Student: The target is a globin from Myxococcia.

Target sequence: MNDPTPPESPYLRLGKEEGIRRLVELFYQYMSELPEAATIRNMHAEDISPMEDKLTVFLTGWMGGPERYRERFGRVIIPAAHEPYPIGSAERDQWLLCMRHALDAVEAEPDLIEMLMPAFTQMAEMCRTIDD

Starting minibinder: MSRRLKRRILRQLRSIARNDPDYYEVVSRAIRAIESEDDDDAIADALEEVLYSSLEIAARRLRRR

The predicted pose of the binder on its target:
């Protein structure tokens, strides 16, 4: 026990890929249910399942788990992938609202939420296509 | 990648650095890499570095009190 123990990654703290999948499922469930998120919900296809899988795999690697997104889905340039959609600050905030609800629903610890929400904010900002 | 999209990406990165000093170093590196590149893979690498740094920056911020 002479070496310092590094902090657990968000991947481990959320329950590995299985826990992150539950988070993502709840995220999209809130997107479908919350009236405040209707705008971004209407940008999504009726079948959410492919997006749930993509986001789960992406977040798994981003949070410190296995990095499988490129192998499975190819390389993505996040701003380019969102170019066709009118995403302003309101849409960014709707996305973040859904993610905050999902984090609360999986009972993520408060300090983990404090770490993740600013990082999610920067990720969502990269998706913005409208200067507002 | 189109010049218009590249300009928007660069504008977004510059805004991040202006609004959050903790991002200045990683964003400055990404801007320099993107300004000199037309290769989509190199641009993707630069943006990925910013994205992955966001968690480390957030963790440092919480330790800093």
């Amino acid at each position: 026990m002479n070496d310092p123990t590094p902090p657990e990654s968000p991947y481990l703290r959320l329950g590995k890929e299985e826990g992150i999948r539950r988070l993502v499922e709840l995220f999209y469930q809130y997107m479908s249910e919350l009236p405040e998120a209707a705008t971004i919900r209407n940008m999504h296809a009726e079948d959410i399942s492919p997006m749930e899988d993509k986001l789960t795999v992406f977040l798994t690697g981003w949070m410190g788990g296995p990095e499988r997104y490129r192998e499975r889905f190819g390389r993505v340039i996040i701003p380019a992938a969102h170019e066709p959609y009118p995403i302003g600050s309101a849409e960014r905030d709707q996305w973040l609202l859904c993610m905050r609800h999902a984090l609360d629903a999986v009972e993520a610890e408060p300090d983990l939420i404090e770490m993740l929400m600013p990082a999610f904010t920067q990720m969502a900002e990269m998706c913005r296509t409208i200067d507002d | 990648m189109s010049r218009r999209l590249k300009r928007r990406i660069l504008r977004q990165l510059r805004s991040i650095a202006r609004n959050d000093p903790d991002y200045y170093e990683v964003v400055s590196r990404a801007i320099r890499a993107i300004e000199s590149e037309d290769d989509d893979d190199a641009i993707a690498d630069a943006l990925e570095e910013v994205l992955y740094s966001s968690l480390e920056i957030a963790a440092r911020r919480l330790r800093r009190r």

All structures and binding effects here are predictions, not measurements.

The first trial makes Gln12→Lys, Asp40→Tyr and Leu51→His in the binder. What happens?

Tutor: On the target, Gln12 hydrogen-bonds to Arg128's backbone, Asp40 touches Ile77, and Leu51 nestles among Phe58, Trp62, Met123 and Met126. Predicted binding is improved, making this the baseline. Lys12 forms a salt bridge with target Glu125, Tyr40 covers target Val76 and Ile77 and bonds to the latter's backbone, and His51 keeps a backbone hydrogen bond to target Trp62. The added polar contacts may help, though no substitution earns credit alone.

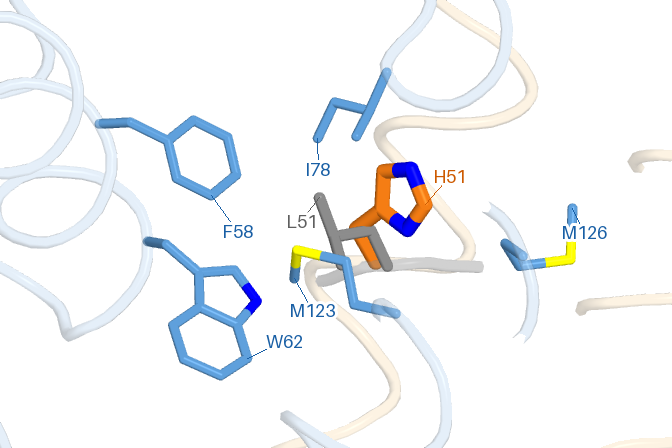
Leu51→His near target Trp62 and Met123, with the old side chain gray, the new orange and target residues blue. Only one of the repeated predictions is pictured each time, with dashes for its possible hydrogen bonds; only those that persist from model to model count as bonds in the text.

Student: What about Asp41→Glu, His51→Trp, Ser54→Thr and Leu55→Met, all in helix 3?

Tutor: The originals contact target Arg75, Met123, Ala119 and Trp62, respectively. Predicted binding is greatly reduced. Trp51 reaches target Pro79 and Met126, but positions 54 and 55 lose target Ala119. The bulky indole may displace the helix.

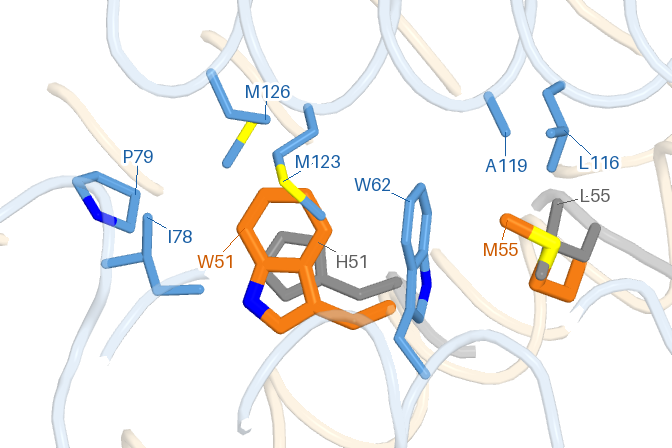
Leu55→Met and His51→Trp near target Trp62, Ala119 and Met126.

Student: And Arg4→Tyr, Ile16→Leu, Tyr23→Arg and His51→Asn?

Tutor: Arg4 pairs with target Glu83, Ile16 and Tyr23 touch target Gln122, and His51 meets target Met123. This ranks far worse. The binder cannot be placed reliably, so contacts offer no explanation.

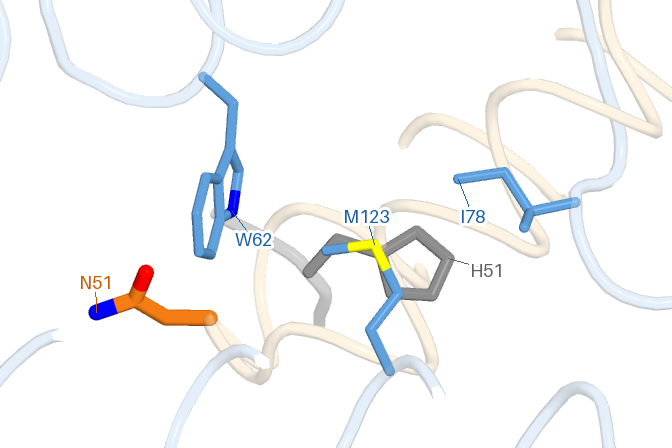
His51→Asn, overlaid on the earlier pose, near target Trp62, Ile78 and Met123.

Student: How do Lys12→Val, Asp45→Glu, Leu47→Phe and Ala59→Ile fare?

Tutor: Lys12 pairs with target Glu125, and Asp45 with target Arg70 and Arg75. Leu47 touches target Pro79, and Ala59 grazes target Met115. The set is predicted to destabilize the complex greatly. Phe47 and Ile59 add packing, but those salt bridges vanish, which probably costs more.

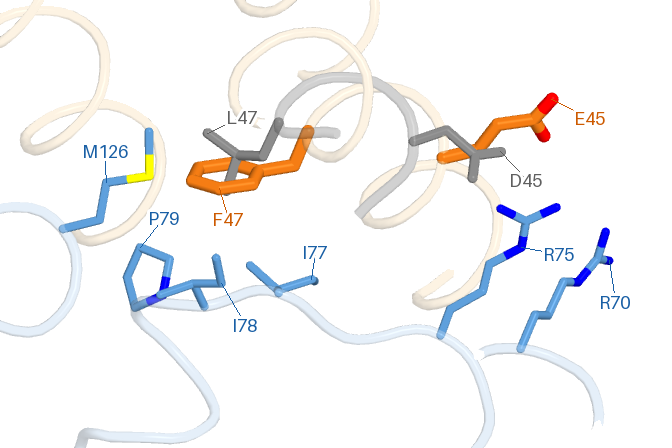
Leu47→Phe and Asp45→Glu near target Arg70, Arg75 and Pro79.

Student: What follows from Ile9→Tyr, Lys12→Gln and His51→Phe?

Tutor: The originals meet target Pro79, Glu125 and Met123, respectively. This is a far poorer predicted binder. Phe51 packs widely, reaching target Phe58, Ile78 and Cys127, yet the bonds to target Trp62 and Glu125 disappear. Extra hydrophobic contact apparently cannot replace them.

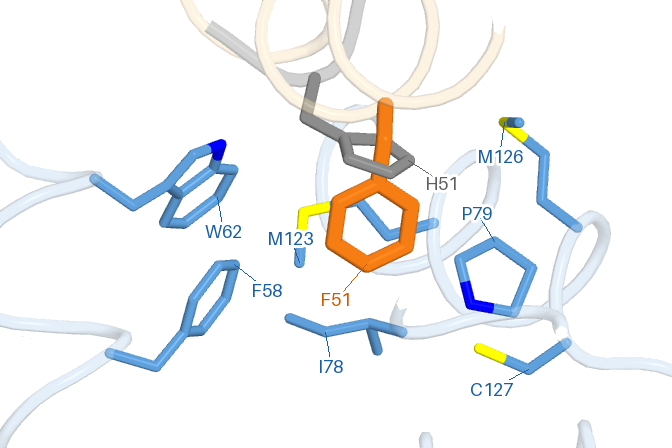
His51→Phe among target Phe58, Trp62, Ile78 and Cys127.

Student: And Val27→Ala, Asp39→Pro, Tyr52→Lys and Ser54→Ala?

Tutor: Val27 and Asp39 have no lasting target contact. Tyr52 rests against target Gly61, Trp62 and Glu67, and Ser54 against target Ala119. The combination is predicted to boost binding and becomes the baseline. Lys52 forms a salt bridge with target Glu67, while Ala54 touches target Ala119 and Gln122. Charge pairing may contribute, as may alanine's preference for helices or proline stiffening the loop.

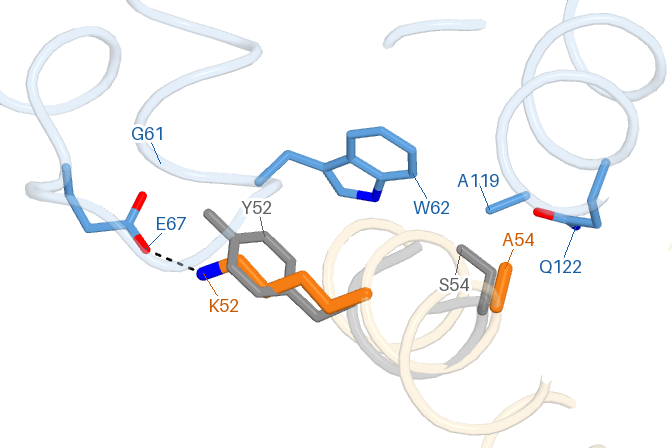
Tyr52→Lys and Ser54→Ala near target Trp62, Glu67 and Ala119.

Student: What do Met1→Leu, Ser2→Arg and Leu62→Ile do?

Tutor: Met1 touches target Ile77, Ser2 has no regular partner, and Leu62 lies against target Asp111 and Glu114. Predicted binding is reduced. Leu1 keeps its contact, while Ile62 trades target Asp111 for Met115. Isoleucine's branching near the backbone may suit this helix less.

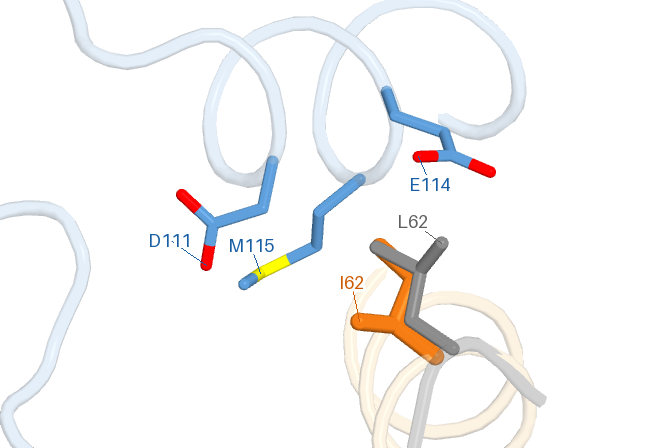
Leu62→Ile beside target Asp111, Glu114 and Met115.

Student: How about Leu5→Ile, Lys12→Met, Leu13→Lys and Tyr40→Asn?

Tutor: Leu5 touches target Ala80 and Glu83, Lys12 bonds to the target backbone at Glu125 and Arg128, Leu13 meets target Met126, and Tyr40 covers target Val76 and Ile77. The variant ranks far worse. Met12 cannot make lysine's hydrogen bonds, and Asn40 loses target Val76 and the bond to Ile77. Losing both anchors plausibly explains the drop.

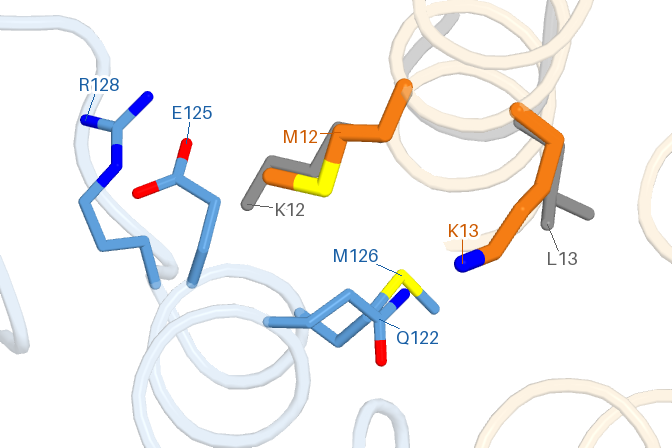
Lys12→Met and Leu13→Lys near target Glu125, Met126 and Arg128.

Student: And Asn19→Glu, Tyr23→Met and Ile57→Val?

Tutor: Only Tyr23 has a consistent partner, target Gln122. Predicted binding is essentially unchanged, and the baseline stays. Met23 merely brushes that glutamine, suggesting the contact matters little.

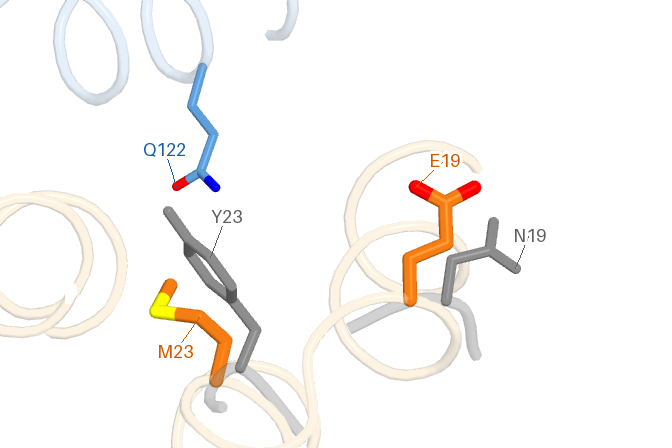
Tyr23→Met and Asn19→Glu with target Gln122.

Student: What comes of Lys12→Gln, His51→Leu, Lys52→Phe and Leu62→Arg?

Tutor: The originals engage target Glu125, Met123, Glu67 and Glu114, respectively. The set is predicted to diminish binding. Leu51 and Phe52 add packing, and Arg62 pairs with target Glu114, but the lysines' links to target Glu125 and Glu67 are gone. Those may be worth more.

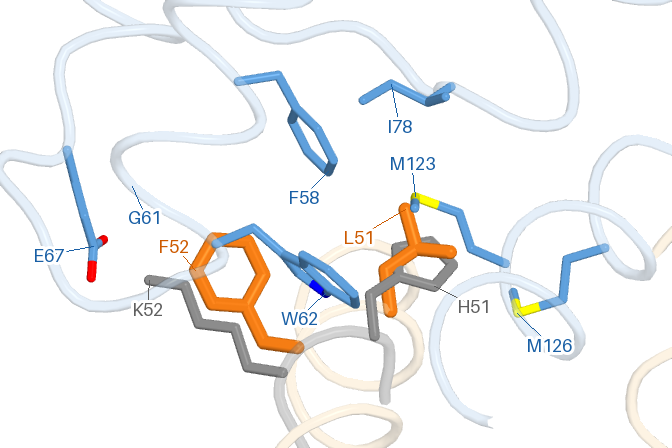
His51→Leu and Lys52→Phe near target Phe58, Trp62 and Glu67.

Student: What about Arg8→Ile, Lys12→Trp and Ala59→Val?

Tutor: Arg8 bonds to target Glu83 and Thr129, Lys12 to target Glu125 and Arg128, and Ala59 touches target Met115. Predicted binding is sharply reduced. Ile8 lies along target Thr129 to Asp131, Trp12 covers target Gln122, Glu125 and Met126, and Val59 keeps its contact. Packing replaces polar bonds, apparently a poor exchange on this charged surface.

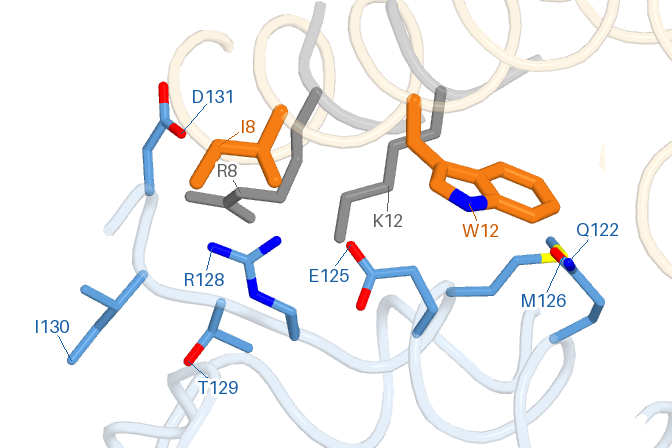
Lys12→Trp and Arg8→Ile near target Glu125, Thr129 and Asp131.

Student: And Ala58→Ile, Leu62→Phe and Arg63→Tyr?

Tutor: Ala58 touches target Met115, Leu62 meets target Asp111 and Glu114, and Arg63 has no stable partner. This is a poorer predicted binder. All three gain contacts, including hydrogen bonds from Tyr63 to target Arg13 and Asp111. However, binder Leu13 and His51 lose target Met126, so bulk here may unseat the interface's center.

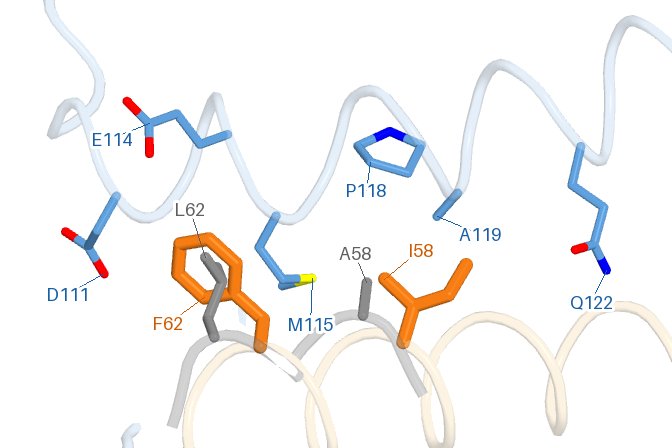
Leu62→Phe and Ala58→Ile near target Asp111, Met115 and Pro118.

Student: How do Leu5→Pro, Ala44→Ser, Val50→Met and Arg63→Glu compare?

Tutor: Leu5 touches target Ala80 and Glu83, Ala44 meets target Arg75, Val50 skims target Gln122, and Arg63 is free. Predicted binding is about unchanged, so the baseline stands. Pro5 keeps both contacts, and Ser44 bonds to target Val76's backbone. Proline may be tolerated because it sits near the start of helix 1.

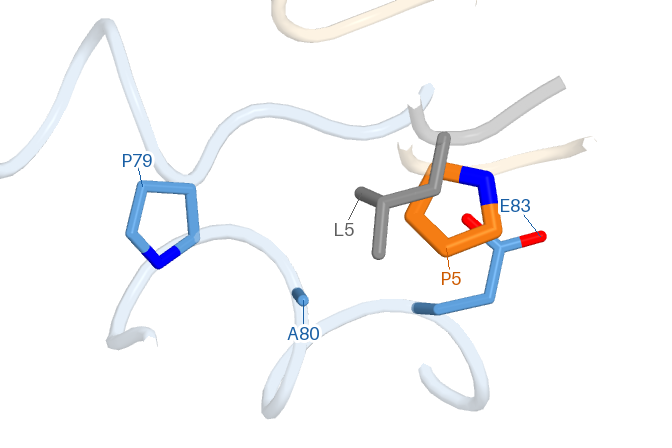
Leu5→Pro beside target Pro79, Ala80 and Glu83.

Student: What happens with Arg8→Pro, Tyr40→Leu, Asp45→Lys and Arg63→Met?

Tutor: Arg8, Tyr40 and Asp45 bond to target Glu83, Ile77 and Arg75, respectively, while Arg63 is free. These substitutions are predicted to destabilize the complex severely. No trustworthy arrangement emerges, so reasons are speculative: proline deeper in helix 1 may break it, and Lys45 may repel target Arg75.

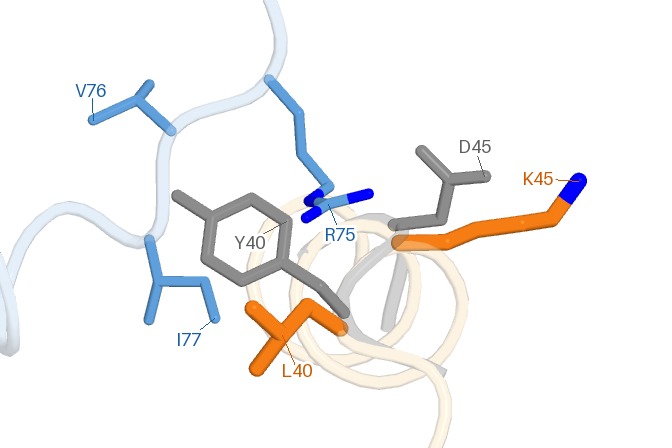
Tyr40→Leu and Asp45→Lys with target Arg75, Val76 and Ile77.

Student: And Asp41→Trp, Asp45→Asn and Leu62→Gln?

Tutor: Both aspartates form salt bridges with target Arg75, and Leu62 touches target Asp111 and Glu114. This ranks worse. Trp41 hardly reaches the arginine, Asn45 hydrogen-bonds to it, and Gln62 bonds to target Asp111's backbone. Neutral hydrogen bonds probably cannot repay the lost charge pairing.

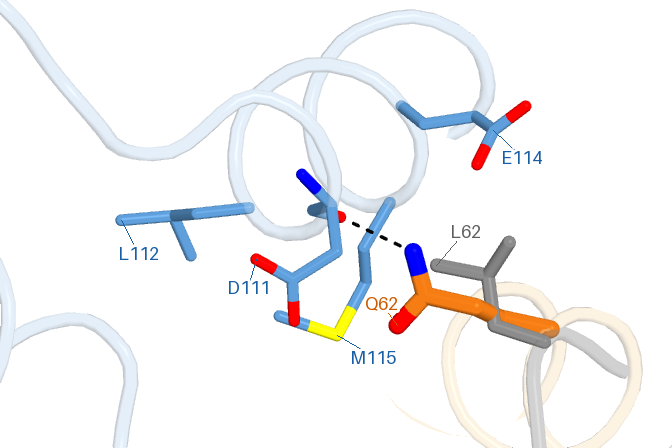
Leu62→Gln near target Asp111, Glu114 and Met115.

Student: What about Tyr40→Asp, His51→Leu and Lys52→Tyr?

Tutor: Tyr40 covers target Val76 and Ile77, His51 meets target Trp62, Met123 and Met126, and Lys52 pairs with target Glu67. Predicted binding is reduced. Leu51 adds target Ile78 and Tyr52 bonds to target Trp62's backbone, but the salt bridge goes, and Asp40 only leans on target Ile77. Those losses likely outweigh the gains.

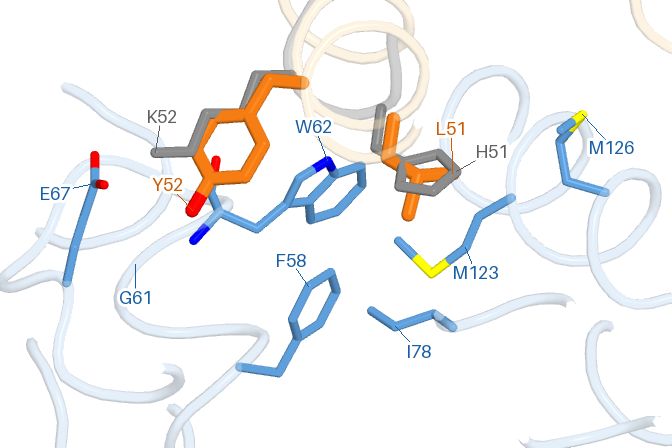
His51→Leu and Lys52→Tyr near target Trp62, Glu67 and Ile78.

Student: Which design is best overall?

Tutor: The sixth trial's, a far better predicted binder than the start, with a confidently modelled interface. It carries Gln12→Lys, Val27→Ala, Asp39→Pro, Asp40→Tyr, Leu51→His, Tyr52→Lys and Ser54→Ala.

Final sequence: MSRRLKRRILRKLRSIARNDPDYYEVASRAIRAIESEDPYDAIADALEEVHKSALEIAARRLRRR

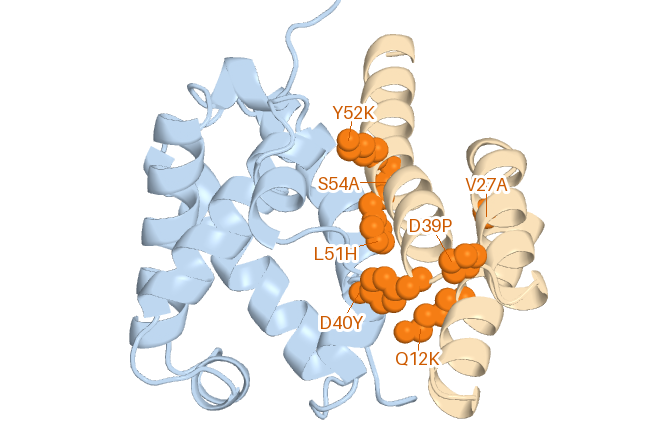
The final complex, with the target pale blue, the binder pale orange and side chains that differ from the start as orange spheres.

Student: So what does this target want from a binder?

Tutor: Substitutions always come in groups here, so individual preferences are inferences. The predictions favor polar anchors around a modest hydrophobic center. On helix 1, that means basic side chains: Arg8 for target Glu83, and Lys12 for the target backbone at Glu125 and Arg128. On helix 3, they favor Tyr40 against target Val76 and Ile77, aspartates at 41 and 45 for target Arg75, and Lys52 for target Glu67. In the center, they favor a medium-sized, polar His51 beside target Trp62 and Met123, with nonpolar Ala54 and Leu55 against target Ala119.

They disfavor trading those anchors for hydrophobic packing, putting larger aromatics at binder position 51, and adding bulk around 58 and 62. Binder positions 19, 23, 50 and 57 appear more forgiving.